# An antibody Fv against an archaeal cytidyltransferase-like protein

The target, a cytidyltransferase-like domain-containing protein from a Candidatus Bathyarchaeota archaeon: MSKKAVFIGRFQPFHYGHEWLIRQKLDQGIPVLIMIRNIEPDAQNPFTVFETAAMIQRAFQDEDAELIIIPDIESVNWGRGVGYETNEFKPPEDIKRISATDIRDKIEAGDDSWKDFVNPKVAEFLEEYYQEK

The starting Fv: VH: QVQLVQSGAEVKKPGASVKLSCKASGFRDRHYAWSWVRQAPGQGLEWMGEILPLFRKTNYAQKFQGRVTITADTSTSTAYMELSSLRSEDTAVYYCARGRLTTNILVLSITSGGFDSWGQGTLVTVSS VL: DIQMTQSPSSLSASVGDKVTITCHASQGISSYLAWYQQKPGKAPKPLIYAASKLQSGVPSRFSGGGSGADYTLTISSLQPEDFATYYCQQYNSVPLTFGQGTKVEIK

The predicted pose of the binder on its target:
């Protein structure tokens, strides 16, 4: 298997903040592996891991991005000389402001401006999801 | 328990197409794969394909690739199967079945679980 | 594709007998295996999922076992309503595949 840039998160929902982060590697032609933490749904995590996987799959359709669902993480540990990079990317201010909580609140309020903060394919998924309510 | 109710029996000539439906009772739930399984007279069960509506993804058995189309309408909790270019050996009872989505971390995939619901079956007869 | 082979293809048994049906996969399927019961003219009925877990409402005389590529369905004391054809099915990977069936007949 080729080496991949690994990204780990909850993605509740997947938004342009998450996408911007992944693009730092994907747009360099580096294959990515997106690890979805398996967290039981609650107020901060309303989507199942299957719904989350579907959103992300739609956002990166036909791109070199793979998805897996992993158990939730207690810690990430390594010894000396692991042989891979660790990076902290600092987004522009407009990306930094994007909030999963604000997106969910706007949807509940019927404020369509949430669509500006998610990939159009994710917006399509969320419209389908909330039409069933 | 959820009931899957299928459309009625069909009689077709060779070369025609048939489109079957399968409607689930109860509340809508997109966490299922919908499968179509057929059984020729006196024969075993044969998986034809599936749709995973959450992923807008279909998978077809190679034998039916190019002849089968499986679709779903989540607003009505209904799955459809269309089989084209019918032949006499397509005479069978066609079942819809649902399996709850499951993960297989060893092969890094999301797939159907075992079927927990089956429709009553629809007889399709193709006269030679 | 994962081929599923059941053994035996048919058997004759009396009420009260212990019946064991085996299912062999062409490769390991990590317990992603289901069992179904089918009576003539009826849809299959779910019995077992995840190799050993009983579906809701299935009598406790039914049990499943095995691992890797080899699995069993056991009926501890055969009842009149158990005369049927039994199918195993793997759901480890697409295409989903069934065994050829085991017909359990009255002796």
């Amino acid at each position: 298997m080729s080496k991949k840039a690994v990204f780990i998160g909850r993605f509740q929902p997947f938004h342009y903040g998450h996408e911007w982060l992944i693009r730092q590697k994907l747009d360099q032609g580096i294959p990515v592996l997106i690890m979805i933490r398996n967290i039981e749904p609650d107020a901060q995590n309303p989507f199942t891991v299957f719904e989350t996987a579907a959103m992300i799959q739609r956002a990166f359709q036909d791109e070199d991005a793979e998805l897996i669902i992993i158990p939730d993480i207690e810690s990430v540990n390594w010894g000396r000389g692991v042989g891979y990079e660790t990076n902290e990317f600092k987004p522009p201010e407009d990306i930094k402001r994007i909030s999963a909580t604000d997106i969910r609140d706007k949807i509940e309020a019927g404020d369509d401006s949430w669509k500006d903060f998610v990939n159009p394919k994710v917006a399509e998924f969320l419209e389908e999801y909330y039409q069933e309510k | 328990q959820v009931q899957l109710v299928q459309s009625g029996a069909e009689v077709k000539k060779p070369g025609a197409s048939v489109k079957l439906s399968c409607k689930a009772s109860g509340f809508r739930d997109r966490h299922y794969a919908w499968s179509w399984v057929r059984q020729a007279p006196g024969q075993g069960l044969e998986w034809m394909g599936e749709i995973l509506p959450l992923f807008r993804k279909t998978n077809y058995a190679q034998k039916f690739q190019g002849r089968v189309t499986i679709t779903a309408d989540t607003s009505t909790s209904t799955a459809y199967m269309e089989l084209s270019s019918l032949r006499s050996e397509d005479t069978a009872v066609y079942y819809c079945a649902r399996g709850r989505l499951t993960t297989n971390i060893l092969v890094l995939s999301i797939t159907s679980g075992g079927f927990d619901s089956w429709g009553q079956g629809t007889l399709v007869t193709v006269s030679s | 594709d994962i081929q599923m082979t059941q053994s035996p293809s048919s058997l004759s048994a009396s009420v009260g007998d212990k019946v064991t049906i085996t299912c062999h996969a062409s490769q390991g399927i990590s317990s992603y295996l289901a069992w179904y019961q089918q009576k003539p003219g009826k849809a299959p009925k779910p019995l077992i999922y995840a190799a050993s877990k009983l579906q809701s409402g299935v009598p406790s005389r039914f049990s499943g076992g095995g691992s890797g590529a080899d699995y069993t369905l056991t009926i501890s004391s055969l009842q009149p309503e158990d005369f049927a054809t039994y199918y195993c099915q793997q759901y480890n990977s697409v295409p989903l595949t069934f065994g050829q069936g085991t017909k359990v007949e009255i002796k």

The site comprised a helical face running from Phe50 to Arg58, a strand bearing Ile68 and Ile69, and an acid-rich stretch near the target's C-terminus. The starting design met it through the heavy chain (HC), with no light chain (LC) contacts. Antibody residues are marked HC and numbered sequentially along the chain; unmarked residues belong to the target. All structures and binding changes here were computed, and none was measured.

## CDR-H2 and the helical face

The first step was HC Leu54→Val + Phe55→Tyr. The leucine lay against Phe50, Glu51 and Phe125, and the phenylalanine against Ala53, Ala54 and Gln57. The variant ranked far worse and was dropped. It could not be placed reliably, but a shorter side chain and an added hydroxyl may both have suited this largely nonpolar patch poorly.

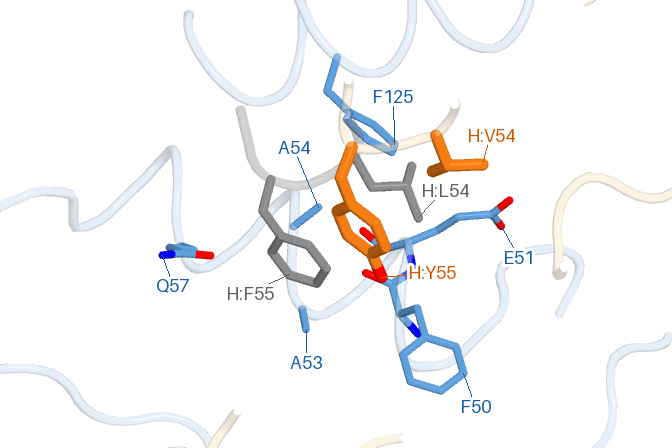
HC Leu54→Val + Phe55→Tyr near Phe50, Ala54 and Phe125, with old side chains gray, new ones orange and target residues blue. Only one of the repeated predictions is pictured each time, with dashes for its possible hydrogen bonds; the text follows the consensus of the predictions, so the two can differ.

The same pair was next changed by HC Leu54→Met + Phe55→Leu. This was predicted to be neutral, and the starting design stayed. The methionine kept the old side-chain partners and added Ala54, while the new leucine still covered both alanines. Sizeable hydrophobic residues appeared fairly interchangeable here.

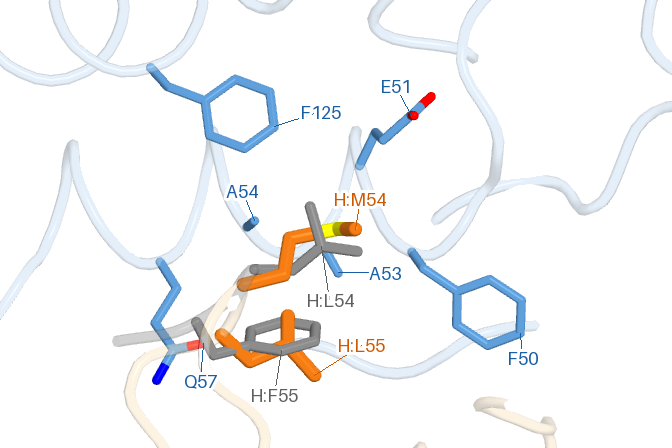
HC Leu54→Met + Phe55→Leu beside Phe50, Ala53, Ala54 and Phe125.

HC Arg28→Asn + Leu54→Asn replaced that leucine again, along with an arginine hydrogen-bonded to the Glu132 backbone. The modelled interaction got weaker, and both mutations were discarded. HC Asn28 made no lasting contact, HC Asn54 lost Phe50 and Glu51, and HC His31 left Thr48 and Phe50. Shorter polar side chains probably could not span these gaps.

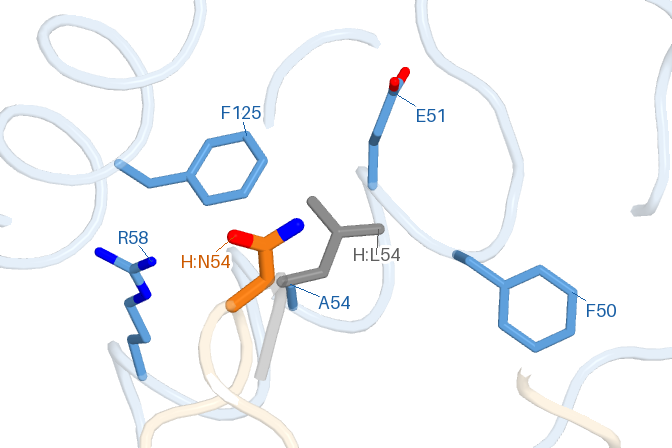
HC Leu54→Asn among Phe50, Glu51, Arg58 and Phe125.

HC Phe55→Leu + Ile105→Gly removed the ring over the alanines and a CDR-H3 side chain that only grazed Ile69. The ranking hardly moved, so neither was kept. The leucine again covered Ala53 and Ala54, the glycine made no stable contact, and HC Leu108 lost Ile68. Neither the ring nor the isoleucine seemed essential.

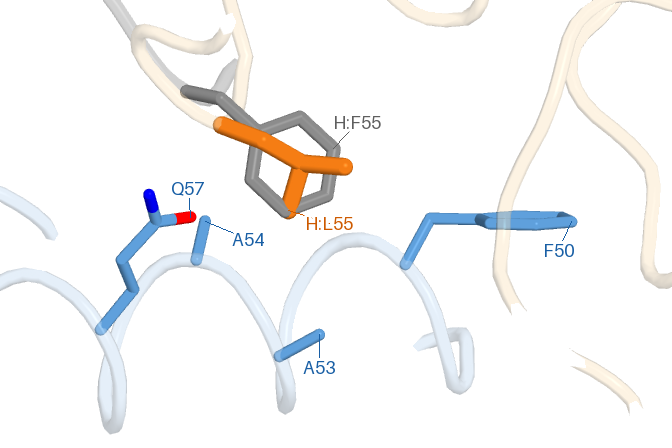
HC Phe55→Leu facing Ala53, Ala54 and Gln57.

## Phe50 and the neighbouring strand

In HC His31→Asp + Thr102→Ile, the histidine had hydrogen-bonded to Thr48 and touched Phe50 and Glu51, while the threonine only brushed Phe50. The variant was predicted to bind more tightly and became the working design. The aspartate kept Thr48 and Phe50 but sat near the like-charged Glu51, and the isoleucine remained marginal. HC Arg30 gained a hydrogen bond to the Tyr129 backbone, while HC Arg56 lost its salt bridge to Glu124. These mixed changes offered no clear explanation.

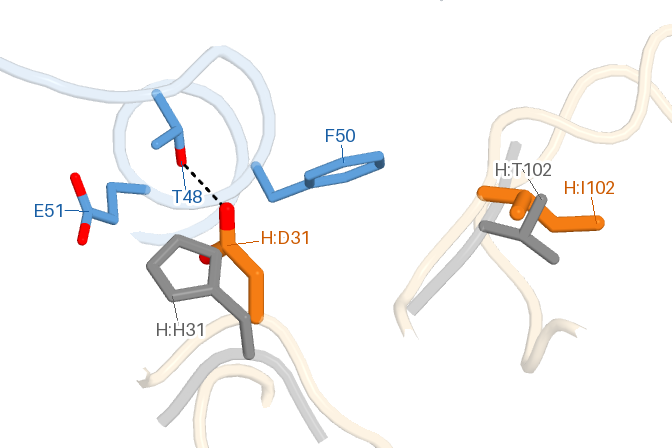
HC His31→Asp + Thr102→Ile near Thr48, Phe50 and Glu51.

HC Thr103→Val + Ile110→Lys altered two residues resting on Ile69, the isoleucine also touching Phe50. The pair was predicted to be deleterious and was set aside. The valine reached both Phe50 and Ile69, but the lysine held neither, suggesting that charge was unwelcome on this hydrophobic surface.

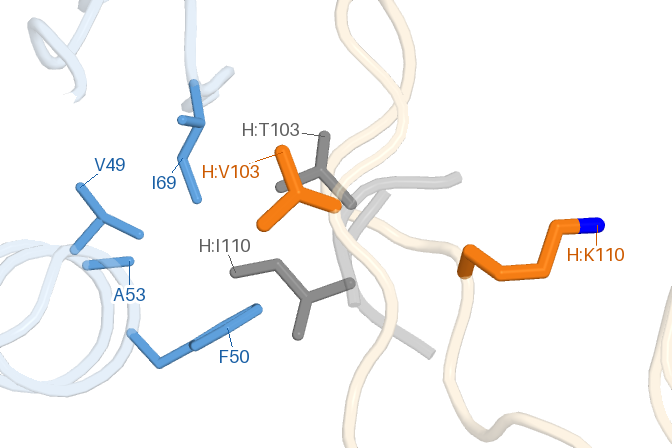
HC Thr103→Val + Ile110→Lys around Phe50 and Ile69.

HC Ile102→Thr + Leu108→Ile restored the threonine at the edge of Phe50 and exchanged the leucine on Ile68 for its isomer. Predicted binding was about the same, and the working design stood. Both positions kept their contacts. This hinted, without isolating it, that HC Asp31 had mattered more than HC Ile102 in the earlier gain.

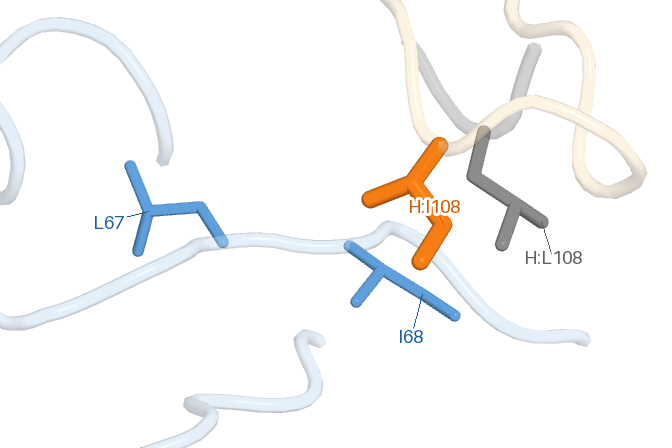
HC Leu108→Ile beside Leu67 and Ile68.

The next step, HC Thr103→Val + Ile105→Glu, changed the threonine on Ile69 and an isoleucine that by then had no regular partner. The modelled interaction got stronger, and both were carried forward. The valine again bridged Phe50 and Ile69, and HC Leu108 gained a backbone-to-backbone hydrogen bond with Ile69. Replacing a hydroxyl with a methyl plausibly suited this patch, although the glutamate, which stayed clear of the target, may have helped indirectly.

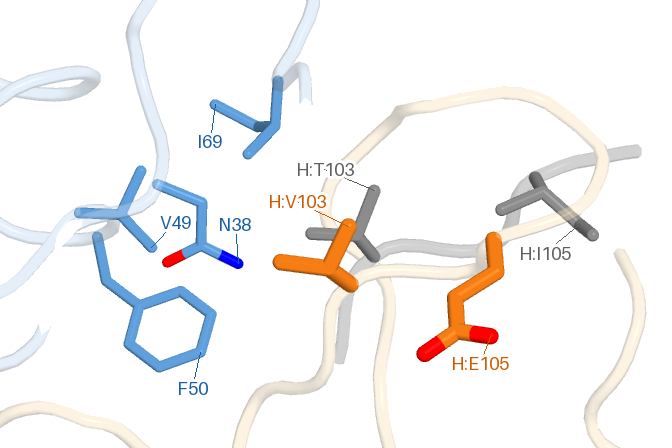
HC Thr103→Val + Ile105→Glu with Val49, Phe50 and Ile69.

## The helical face and strand together

HC Leu54→Val + Leu108→Tyr replaced one leucine lying on Phe50, Ala54 and Phe125 and another lying on Ile68. It ranked worse and was not retained. The valine lost Phe50 and the backbone hydrogen bond to Arg58. The tyrosine preserved the backbone bond to Ile69 but no longer covered Ile68. Poorer fit at either position could have been responsible.

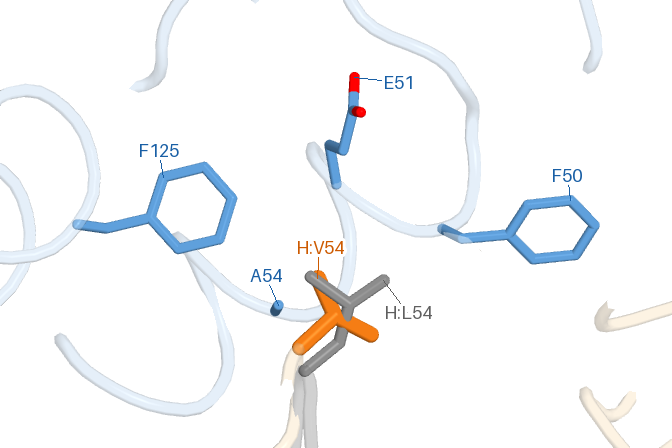
HC Leu54→Val near Phe50, Ala54 and Phe125.

HC Pro53→Asp + Leu108→Asp exchanged a proline just within reach of Arg58 and the leucine on the strand. Predicted binding was much weaker, so the working design remained. No dependable binding mode emerged. Charge beside Ile68 may have been costly, and losing the proline may have reshaped CDR-H2.

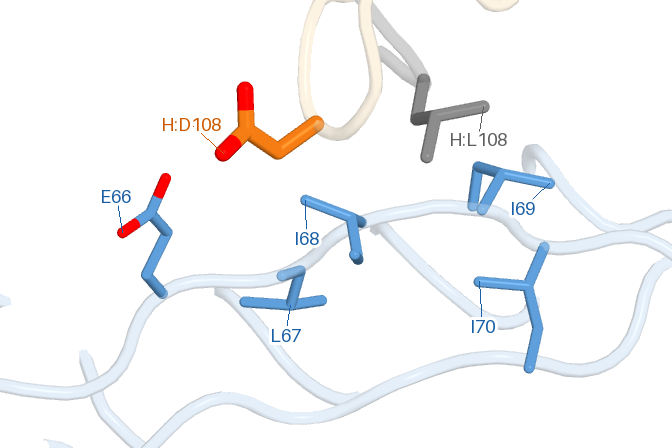
HC Leu108→Asp, overlaid on the working design's pose, beside Glu66, Ile68 and Ile69.

With HC Leu101→Thr + Leu108→Met, the leucines on Phe50 and Ile68 changed together. This was predicted to be strongly deleterious and was rejected. The pose was too uncertain to read. Since methionine stays hydrophobic, reduced cover of Phe50 by threonine was a plausible cause, though the mutations were not tested separately.

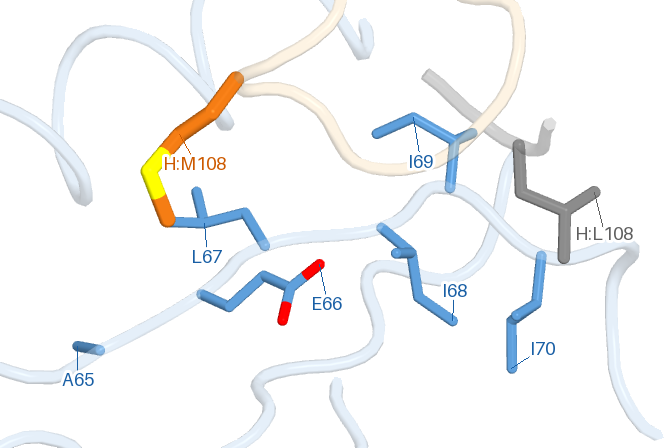
HC Leu108→Met, overlaid on the working design's pose, along Leu67, Ile68 and Ile69.

## The periphery and the target's C-terminal stretch

HC Trp34→Ile + Val107→Ser involved two residues with no sustained target contact. The variant ranked better and became the working design. Neither new residue engaged the target, though HC Asp31 settled against Thr48 again. The contacts did little to explain the gain, which may have reflected loop positioning.

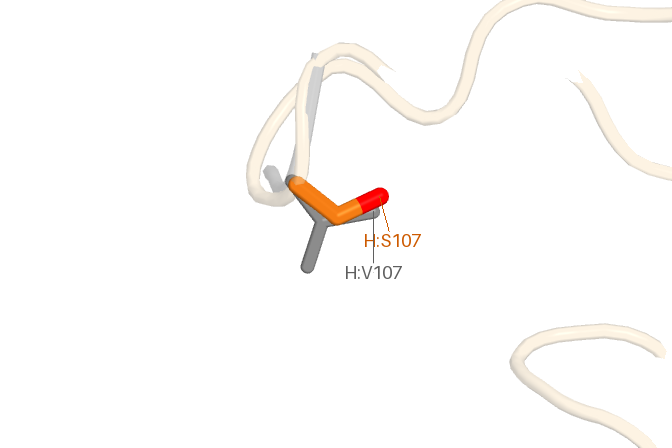
HC Val107→Ser, with no target residue close enough to draw.

HC Leu54→Tyr + Asp116→Glu changed the leucine then touching Phe50, Glu51, Ala54 and Phe125, plus an aspartate outside the interface. It was predicted to bind more tightly, and both mutations were adopted. The tyrosine kept only Phe125 of those partners but hydrogen-bonded to Glu132 and, through its backbone, to Arg58. HC Arg30 traded a salt bridge with Glu128 for one with Glu51, touched Tyr129 and escaped the like charge of Arg58. The tyrosine's reach probably helped, although the non-contacting HC Glu116 could not be ruled out.

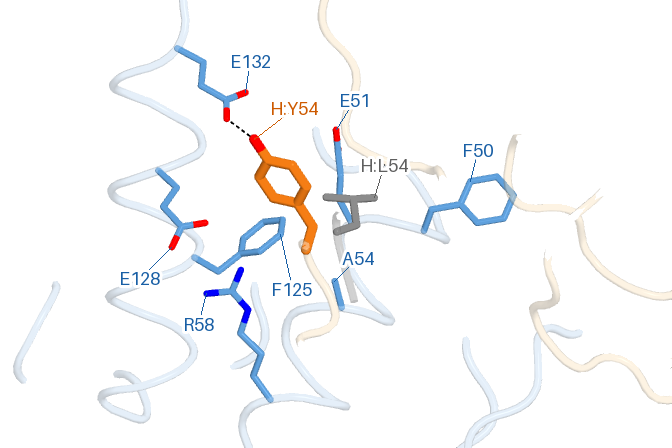
HC Leu54→Tyr among Arg58, Phe125, Glu128 and Glu132.

HC Arg30→Trp + Ile102→Pro replaced that arginine, salt-bridged to Glu51 and Glu132, and the isoleucine skimming Phe50. The modelled interaction got far weaker, and the variant was dropped. It had no trustworthy pose. Tryptophan could not supply the salt bridges, and proline may have distorted CDR-H3.

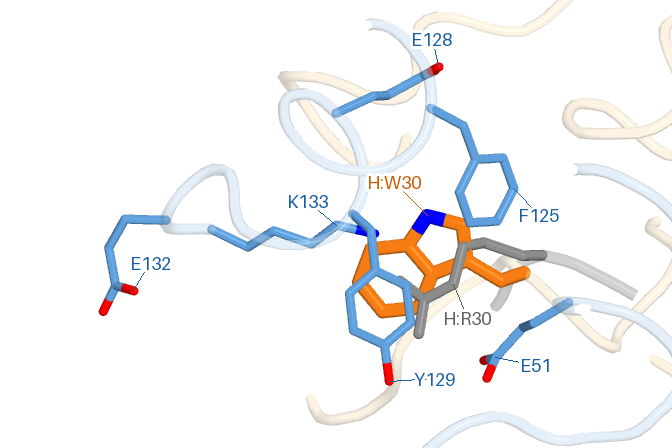
HC Arg30→Trp near Glu51, Tyr129 and Glu132.

## The interface as a whole

The best design ranked far better than the start and had a confidently predicted interface. It carried HC His31→Asp + Trp34→Ile + Leu54→Tyr + Thr102→Ile + Thr103→Val + Ile105→Glu + Val107→Ser + Asp116→Glu, with the LC unchanged.

Its sequence: VH: QVQLVQSGAEVKKPGASVKLSCKASGFRDRDYAISWVRQAPGQGLEWMGEILPYFRKTNYAQKFQGRVTITADTSTSTAYMELSSLRSEDTAVYYCARGRLIVNELSLSITSGGFESWGQGTLVTVSS VL: DIQMTQSPSSLSASVGDKVTITCHASQGISSYLAWYQQKPGKAPKPLIYAASKLQSGVPSRFSGGGSGADYTLTISSLQPEDFATYYCQQYNSVPLTFGQGTKVEIK

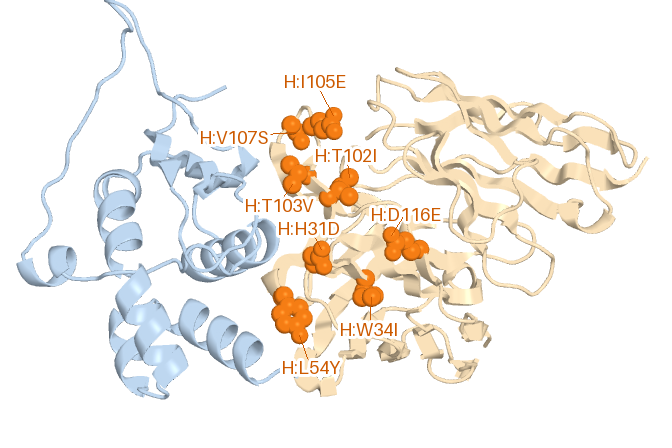
The final complex, with the target pale blue, the Fv pale orange and the mutated side chains as orange spheres.

The predictions favored a hydrophobic centre with a charged rim. Phe50 and Ile69 were best covered by aliphatic side chains at HC 101, 103 and 110, and Ile68 by leucine or isoleucine at HC 108. Phenylalanine or leucine at HC 55 suited Ala53 and Ala54. HC 54 favored a large residue against Phe125, with tyrosine also reaching Glu132. At the rim, HC Arg30 paired with Glu51 and Glu132, and HC Arg56, which was never varied, with Glu124 and Glu128.

Because mutations came in pairs, each preference remains an inference. The predictions argued against short side chains at HC 54, polar or charged replacements at HC 101, 108 and 110, and giving up the positive charge at HC 30.